Nanobody edits against an ArsR-type helix-turn-helix domain

The target was an HTH ArsR-type domain-containing protein from Caldisericota, possibly one domain of a longer chain. Its site combined helical surfaces with nearby loops and strands, mixing hydrophobic side chains with arginines and lysines.

Target sequence: MKEAKEVFNVLSSELSIRILRLVVGRGEPVCVCEFATALERPSYEISKSLKQLRKISFLCSKRRGKYNYYSVQKINDAAKAVVFDVVAKLKDEIFKEDLNRFVKEVCSVKKR

Starting nanobody (VHH): EVQLVESGGGLVQAGGSLRLSCVASGIDVSTSSLAWYRQPPGNERDWVATILLDETRYADSVKGRFTVSRDNAKNTLYLQMNSLEPEDTATYYCWDVIKQIWGQGTLVTVSS

Predicted structure:
């Protein structure tokens, strides 16, 4: 019961849902700066939500150069996998707007 | 059990066109987050395109030349590749973003 409560507590946050949808819609890893730009939220709010999403095992992170990139973690728990799939099926114009604002070069991806 | 099977790769001359197929089982293509990746010889897998709920996103290098579509009745994802260049030579993979499952890949070789 405690683990399920934690999952739904994290997912009660609009920001957490938008983070998940951005990662799922992008199909490639995303860094904090990219989230902040796409979601129009400060990096400290993004980092807090990412920490909670990692705690419930929905996202994982990997360092690439000086930045951490976040991607979907393989979910072995069947109930969690169903919940994640429901999030991916939600329909809202904000998810499209978030994807449209995404700029990959915000982190140090761009070259000189 | 989720399974993704790519087909349609082959040898094609520069400027030509090719359509790749990814037949899915164990998931519903119409509501899944699916992506195309490609792995050029001797290199890492690069993101090509993602489709979720009729929204598509493309890597800058393929935008305007490649089109992702699906046929829900056949539970199949397509990648239409036009104006092919030798740089498009790679093994192309279908990827389920949420379930973290790869297909076996299909080789595309673009000759000059």

Residues are numbered sequentially along each chain, not by an antibody scheme. All structures and outcomes here were computed, and none was measured experimentally. Each round edited the best binder so far, called the parent sequence, and was compared with it.

Round 1. R57Y, K99Y and Q100M were combined. In CDR2, Arg57 had touched target Leu99 and hydrogen-bonded to target Asn100. In CDR3, Lys99 had grazed target Lys74, and Gln100 had rested on target Val72 and Lys74. Given these edits, the model expected diminished binding, and they were dropped. The variant could not be placed reliably, and no single edit could be blamed.

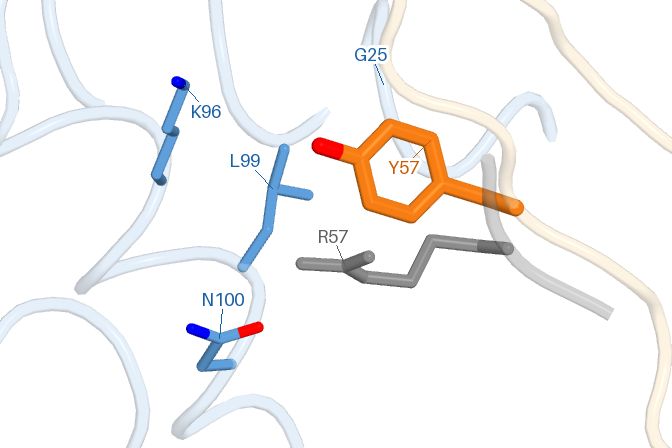
R57Y near target Leu99 and Asn100, with the old side chain gray, the new one orange and target residues blue. Here and below, any dashes link polar atoms that lie close in one sampled model; some don't hold up in repeat predictions, and the text doesn't count them.

Round 2. L53A, V97H and I98V altered hydrophobic contacts: CDR2 Leu53 with target Lys89, CDR3 Val97 with target Val24 and Gly27, and CDR3 Ile98 with target Val24 and Phe84. Predicted binding dropped sharply, and the parent sequence stayed. No dependable pose emerged. Shrinking two side chains while making another polar may have undermined the hydrophobic contact.

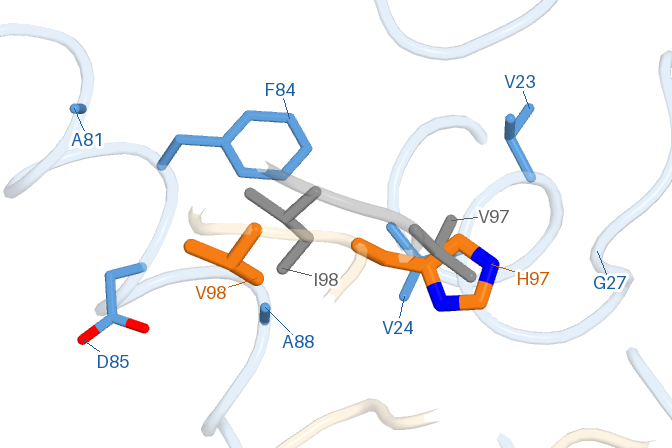
I98V and V97H near target Val24, Gly27 and Phe84.

Round 3. Q100I alone replaced the glutamine lying against target Val72 and Lys74. The predicted verdict was a loss, so Gln100 remained. The pose was uncertain, but a branched, nonpolar residue may suit this partly charged edge less than a flexible amide.

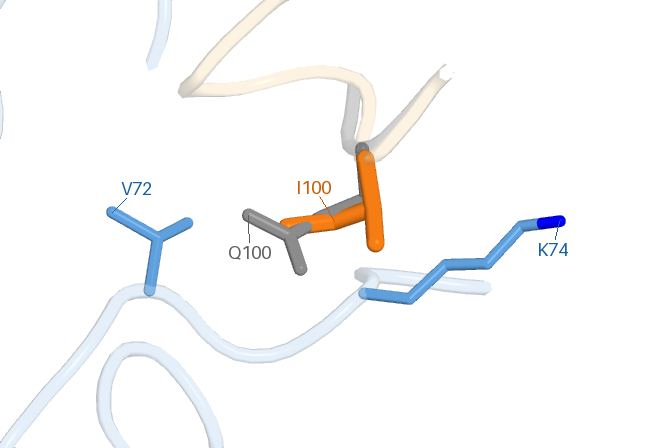
Q100I beside target Val72 and Lys74.

Round 4. R57K changed the arginine that met target Leu99 and Asn100. The edit probably improved binding, according to the model, and was kept. Lys57 preserved both interactions, while binder Thr50 gained contact with target Gly27 and binder Glu55 with target Leu99. The slimmer side chain may have let CDR2 settle closer.

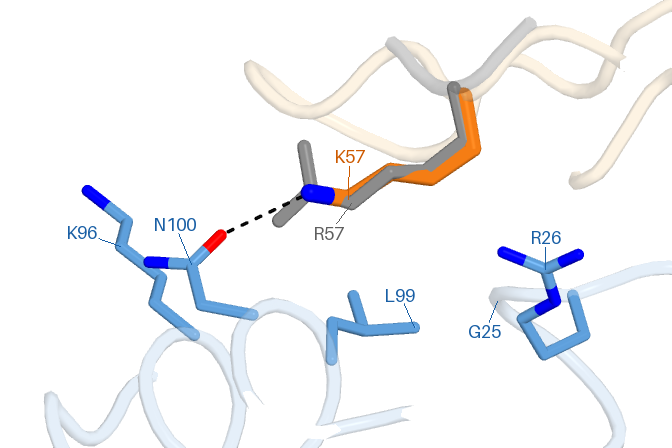
R57K with target Arg26, Leu99 and Asn100.

Round 5. V29I, E55G and V97I came together. CDR1 Val29 had no steady target contact, Glu55 had lain against target Lys96 and Leu99, and Val97 against target Val24 and Gly27. Predicted affinity was greatly diminished versus the parent sequence, which stood. Without a trustworthy pose, the contacts could not identify the cause.

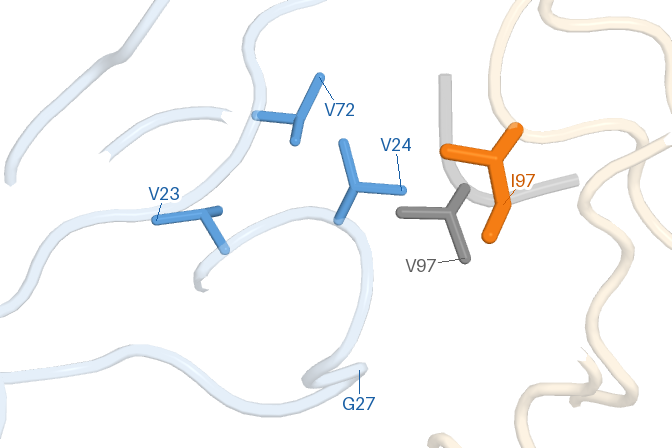
V97I near target Val24 and Gly27.

Round 6. V29I and E55G were repeated with Val97 intact, again removing the glutamate beside target Lys96 and Leu99. The model expected much weaker binding, and neither edit was kept. The pose was again unresolved, so the loss did not require V97I. E55G was the likelier cause, since glycine removes a contacting side chain and loosens the backbone, but it was not isolated.

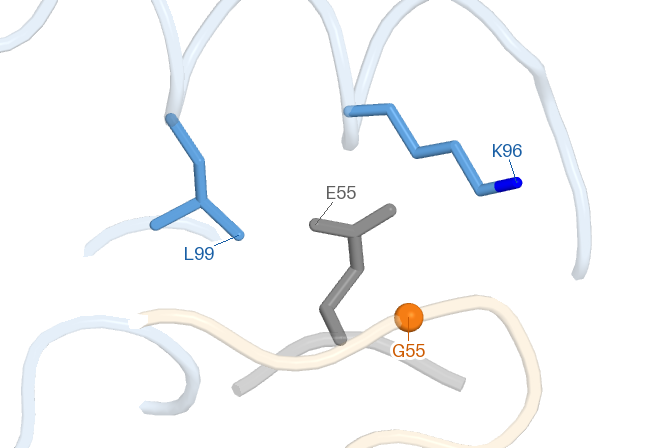
E55G beside target Lys96 and Leu99.

Round 7. L52Y, K57V and I98L were combined. CDR2 Leu52 had touched target Val24, Lys57 target Leu99 and Asn100, and Ile98 target Val24 and Phe84. Predicted binding rose, and all three were carried forward. Tyr52 covered target Val24, Gly25 and Ala88 and hydrogen-bonded to the Ala88 backbone. Val57 made only glancing contacts, and Leu98 kept the same partners. Binder Gln100 gained a bond to the target Val72 backbone, while binder Thr31 left target Lys89. Tyrosine's broad ring and hydroxyl offered a plausible explanation, though the edits were not separated.

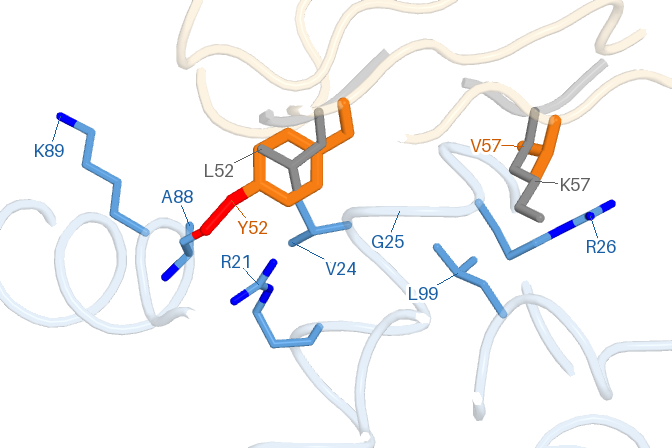
L52Y and K57V near target Val24, Gly25, Arg26, Ala88 and Leu99.

Round 8. V57N and L98I changed the valine that skimmed target Gly25, Arg26 and Leu99 and the leucine on target Val24 and Phe84. The predicted verdict was neutral, and the parent sequence stayed. Asn57 hydrogen-bonded to target Arg26, Ile98 kept the hydrophobic partners, and binder Tyr52 gained a bond to target Arg21. These extra bonds brought no evident net benefit.

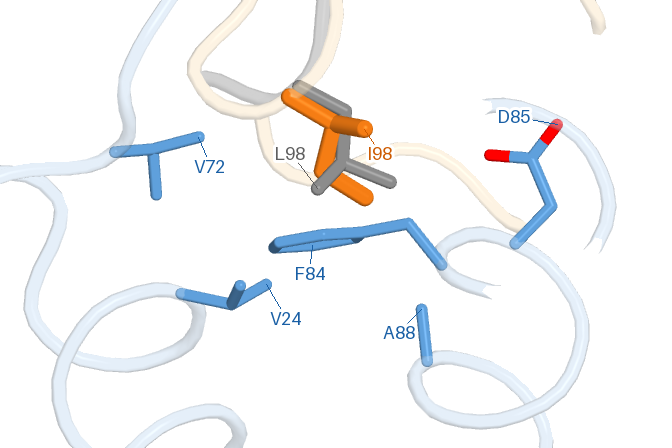
L98I with target Val24, Phe84 and Ala88.

Round 9. E55G, V97I and L98I were combined. Glu55 had touched target Leu99 and formed a salt bridge with target Lys96, Val97 had met target Gly27, and Leu98 target Val24 and Phe84. In the model, the set probably impaired binding severely, and it was discarded. No reliable pose was found, as with every variant carrying Gly55.

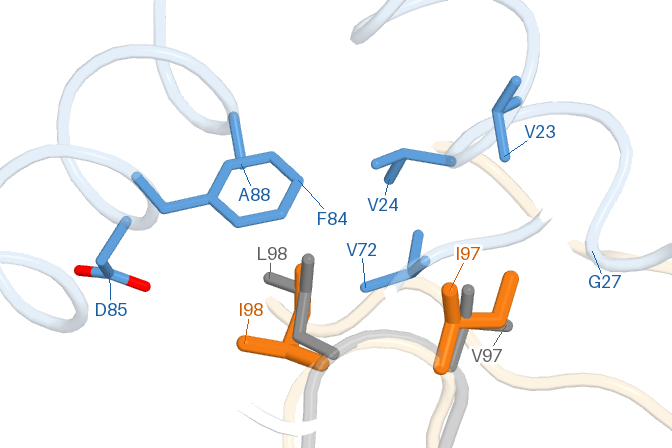
L98I and V97I, overlaid on the parent's pose, near target Val24, Gly27 and Phe84.

Round 10. L98I alone changed the leucine against target Val24 and Phe84. Predicted affinity improved over the parent sequence, and the edit was kept. Ile98 had the same partners, so the contacts did not explain the gain; its branching may simply have fitted better. This implied that V57N had offset the benefit in round 8.

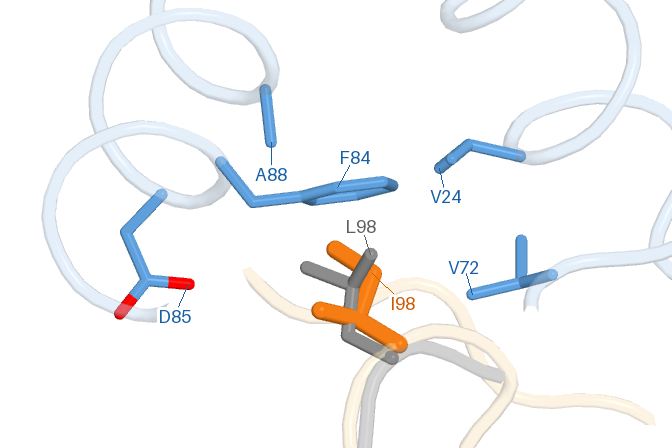
L98I beside target Val24 and Phe84.

Round 11. E55Y replaced the glutamate engaging target Lys96 and Leu99, and W95L replaced a CDR3 tryptophan that brushed target Gly27. Given this pair, the model expected improved binding, and both were kept. Tyr55 lay against target Gly25 and Leu99 and hydrogen-bonded to target Arg26, while Leu95 made no steady contact. Binder Asp54 took over the Lys96 salt bridge and Ile98 reached target Ala88, although Gln100 lost its backbone bond. Position 55 thus did not need an acid, perhaps because its neighbor could supply one, but the gain belonged to the pair.

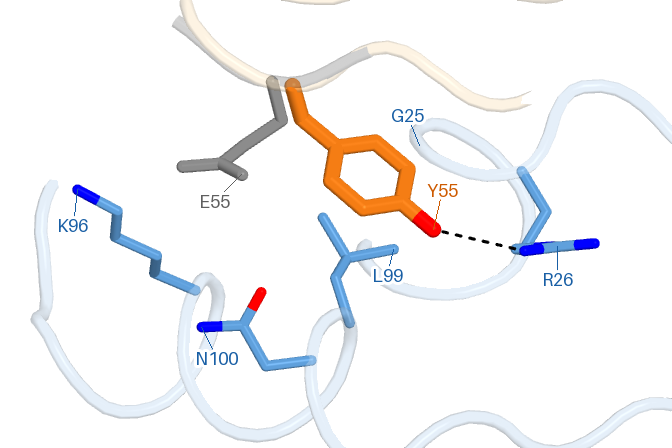
E55Y with target Gly25, Arg26, Lys96 and Leu99.

Round 12. Y52L and Q100N were paired. Tyr52 had covered target Arg21, Val24 and Gly25, bonding to Arg21 and the Ala88 backbone; Gln100 had touched target Val72 and Lys74. Predicted binding fell steeply, and both were rejected. Leu52 kept the packing without the hydrogen bonds, and the shorter Asn100 only grazed target Lys74. Binder Tyr55 also lost its bond to target Arg26. Lost polar anchoring and lost reach may both have mattered.

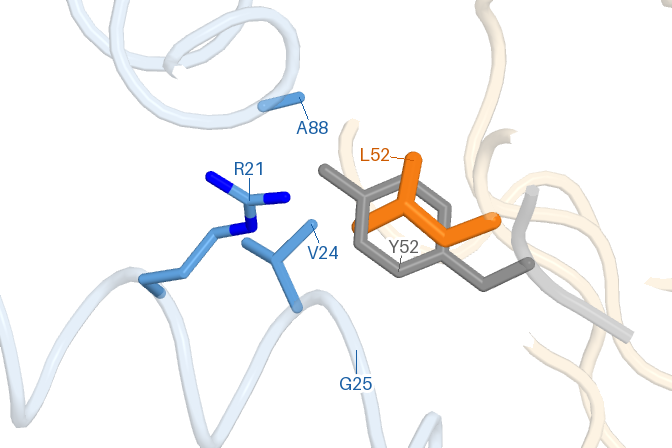
Y52L near target Arg21, Val24, Gly25 and Ala88.

Round 13. Y52G alone removed that same ring and hydroxyl. The predicted verdict was a loss, so Tyr52 stayed. Gly52 made no steady contact, binder Ser33 stopped packing against target Val24, and binder Tyr55 lost its bond to target Arg26. The tyrosine apparently supported its neighbors too. The decline was smaller than in round 12, hinting that Q100N had contributed there.

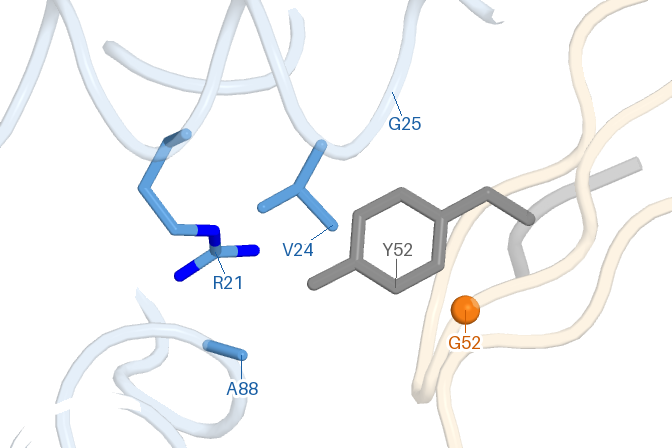
Y52G near target Arg21, Val24, Gly25 and Ala88.

Round 14. S33W and A35K enlarged two CDR1 residues. Ser33 had touched target Val24 and bonded to its backbone, while Ala35 had just reached target Gly27. The model indicated that the pair probably impaired binding greatly, and it was dropped. Trp33 spread over target Val24, Gly25 and Ala88, and Lys35 bonded to the target Val24 and Arg26 backbones. However, binder Thr50 lost its hold on target Arg26, and Tyr52 its bond to target Arg21. The added bulk seemed to displace established interactions.

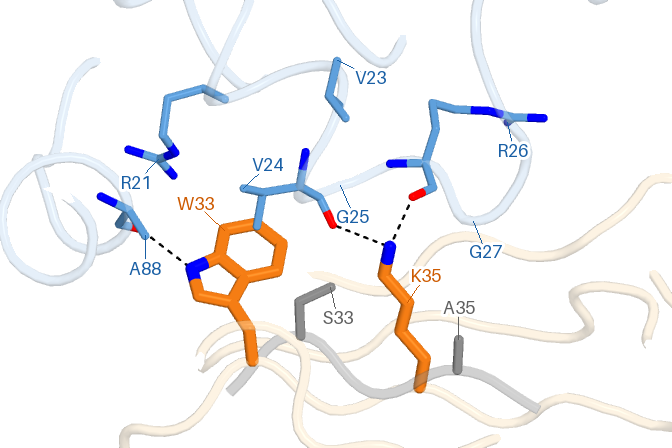
S33W and A35K near target Val24, Gly25, Arg26, Gly27 and Ala88.

Round 15. S33T added a methyl group to the serine bonded to target Val24. Predicted affinity was far below that of the parent sequence, so Ser33 remained. Thr33 still touched Val24 but lost the backbone bond, and binder Tyr52 lost its bond to target Ala88. Even a methyl group apparently disturbed this close fit.

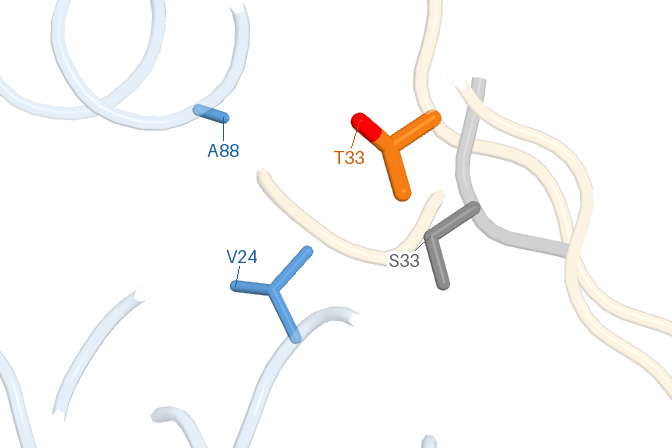
S33T beside target Val24 and Ala88.

Round 16. T50E replaced the CDR2 threonine that lay against target Arg26 and Gly27 and bonded to the Arg26 backbone. The model expected greatly diminished binding, and Thr50 stayed. No pose was dependable. Despite the nearby arginine, a long, charged side chain probably fitted poorly against the target backbone.

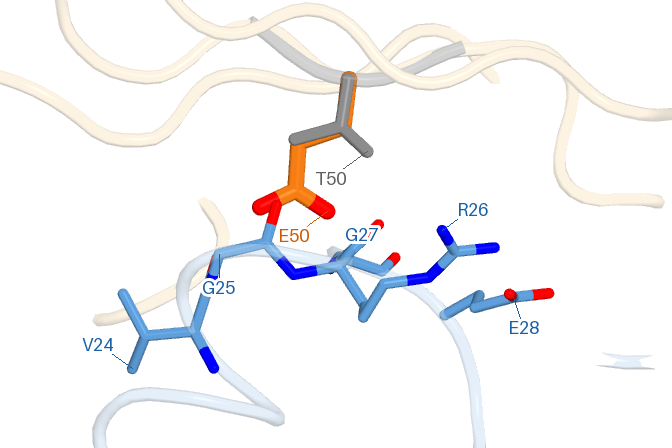
T50E, overlaid on the parent's pose, near target Arg26 and Gly27.

Round 17. D54L, Y55R and V57D changed CDR2. Asp54 had paired with target Lys96, Tyr55 had engaged target Gly25, Arg26 and Leu99, and Val57 had touched Arg26. Predicted binding dropped sharply, and none was kept. The variant could not be placed with confidence. Removing the salt bridge and adding arginine near basic target residues were plausible, unseparated causes.

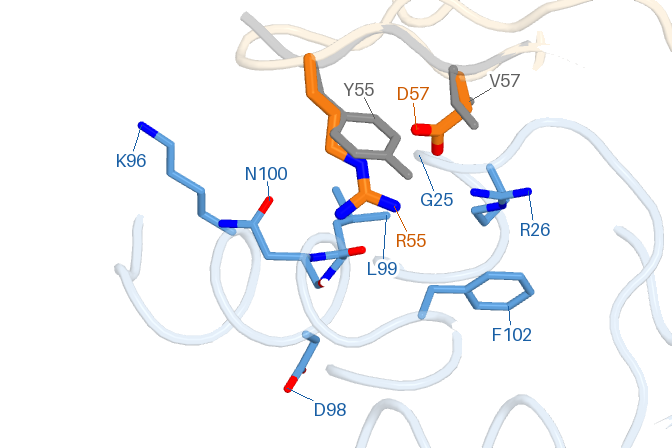
Y55R and V57D, overlaid on the parent's pose, near target Arg26, Lys96 and Leu99.

Round 18. T50I, D54F and V97L were combined. Thr50 had bonded to the target Arg26 backbone, Asp54 had paired with target Lys96, and Val97 had touched target Val24 and Gly27. The predicted verdict was a large loss, leaving the parent sequence unchanged. The pose was uncertain, though neither isoleucine nor phenylalanine could have supplied the polar side-chain chemistry it replaced.

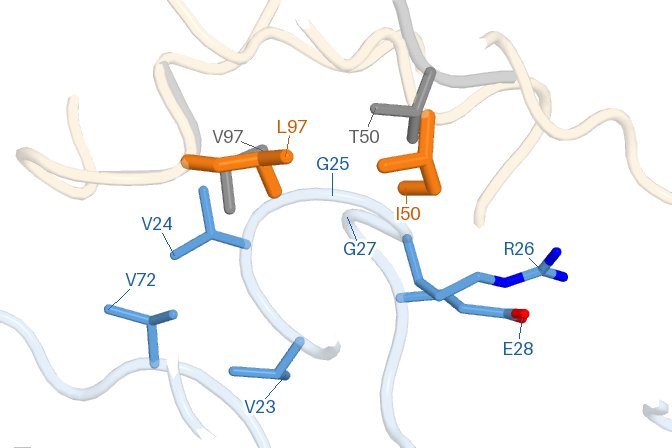
T50I and V97L, overlaid on the parent's pose, near target Val24, Arg26 and Gly27.

The best design came from round 11 and differed from the start by L52Y, E55Y, R57V and W95L. Its interface was modelled confidently, and its predicted binding was far better than the starting nanobody's.

Final sequence: EVQLVESGGGLVQAGGSLRLSCVASGIDVSTSSLAWYRQPPGNERDWVATIYLDYTVYADSVKGRFTVSRDNAKNTLYLQMNSLEPEDTATYYCLDVIKQIWGQGTLVTVSS

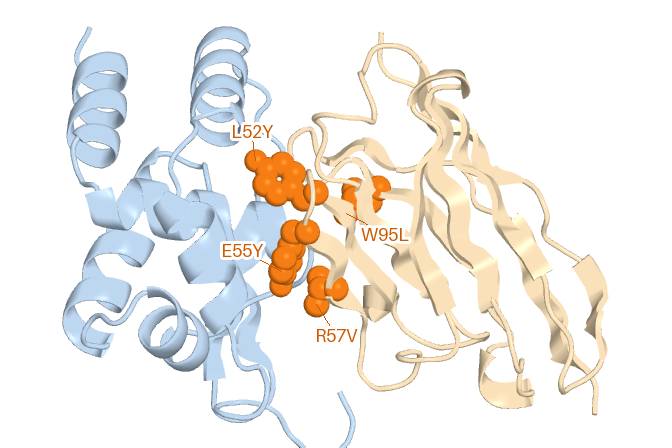
The final complex, with the target pale blue, the binder pale orange and side chains that differ from the start as orange spheres.

The predictions favored a binder fitted closely around target Val24 to Gly27, with small Ser33 and Thr50 bonding to that backbone. They favored Tyr52 reaching target Arg21 and Ala88, and Ile98 over leucine against target Val24 and Phe84. With less direct evidence, they supported compact Val97, aromatic Tyr55 by target Arg26 and Leu99, and an acid such as Asp54 facing target Lys96. Gln100 suited the target's Val72 and Lys74 edge, while binder position 57 tolerated several side chains. Framework Tyr37, Glu44 and Trp47, never edited, met target Gly27, Lys62 and Glu28 respectively.

The predictions argued against enlarging binder positions 33 or 50, stripping the ring from 52, placing isoleucine at 100, and combinations containing glycine at 55. New contacts were not favored when they came at the expense of the established hydrogen bonds.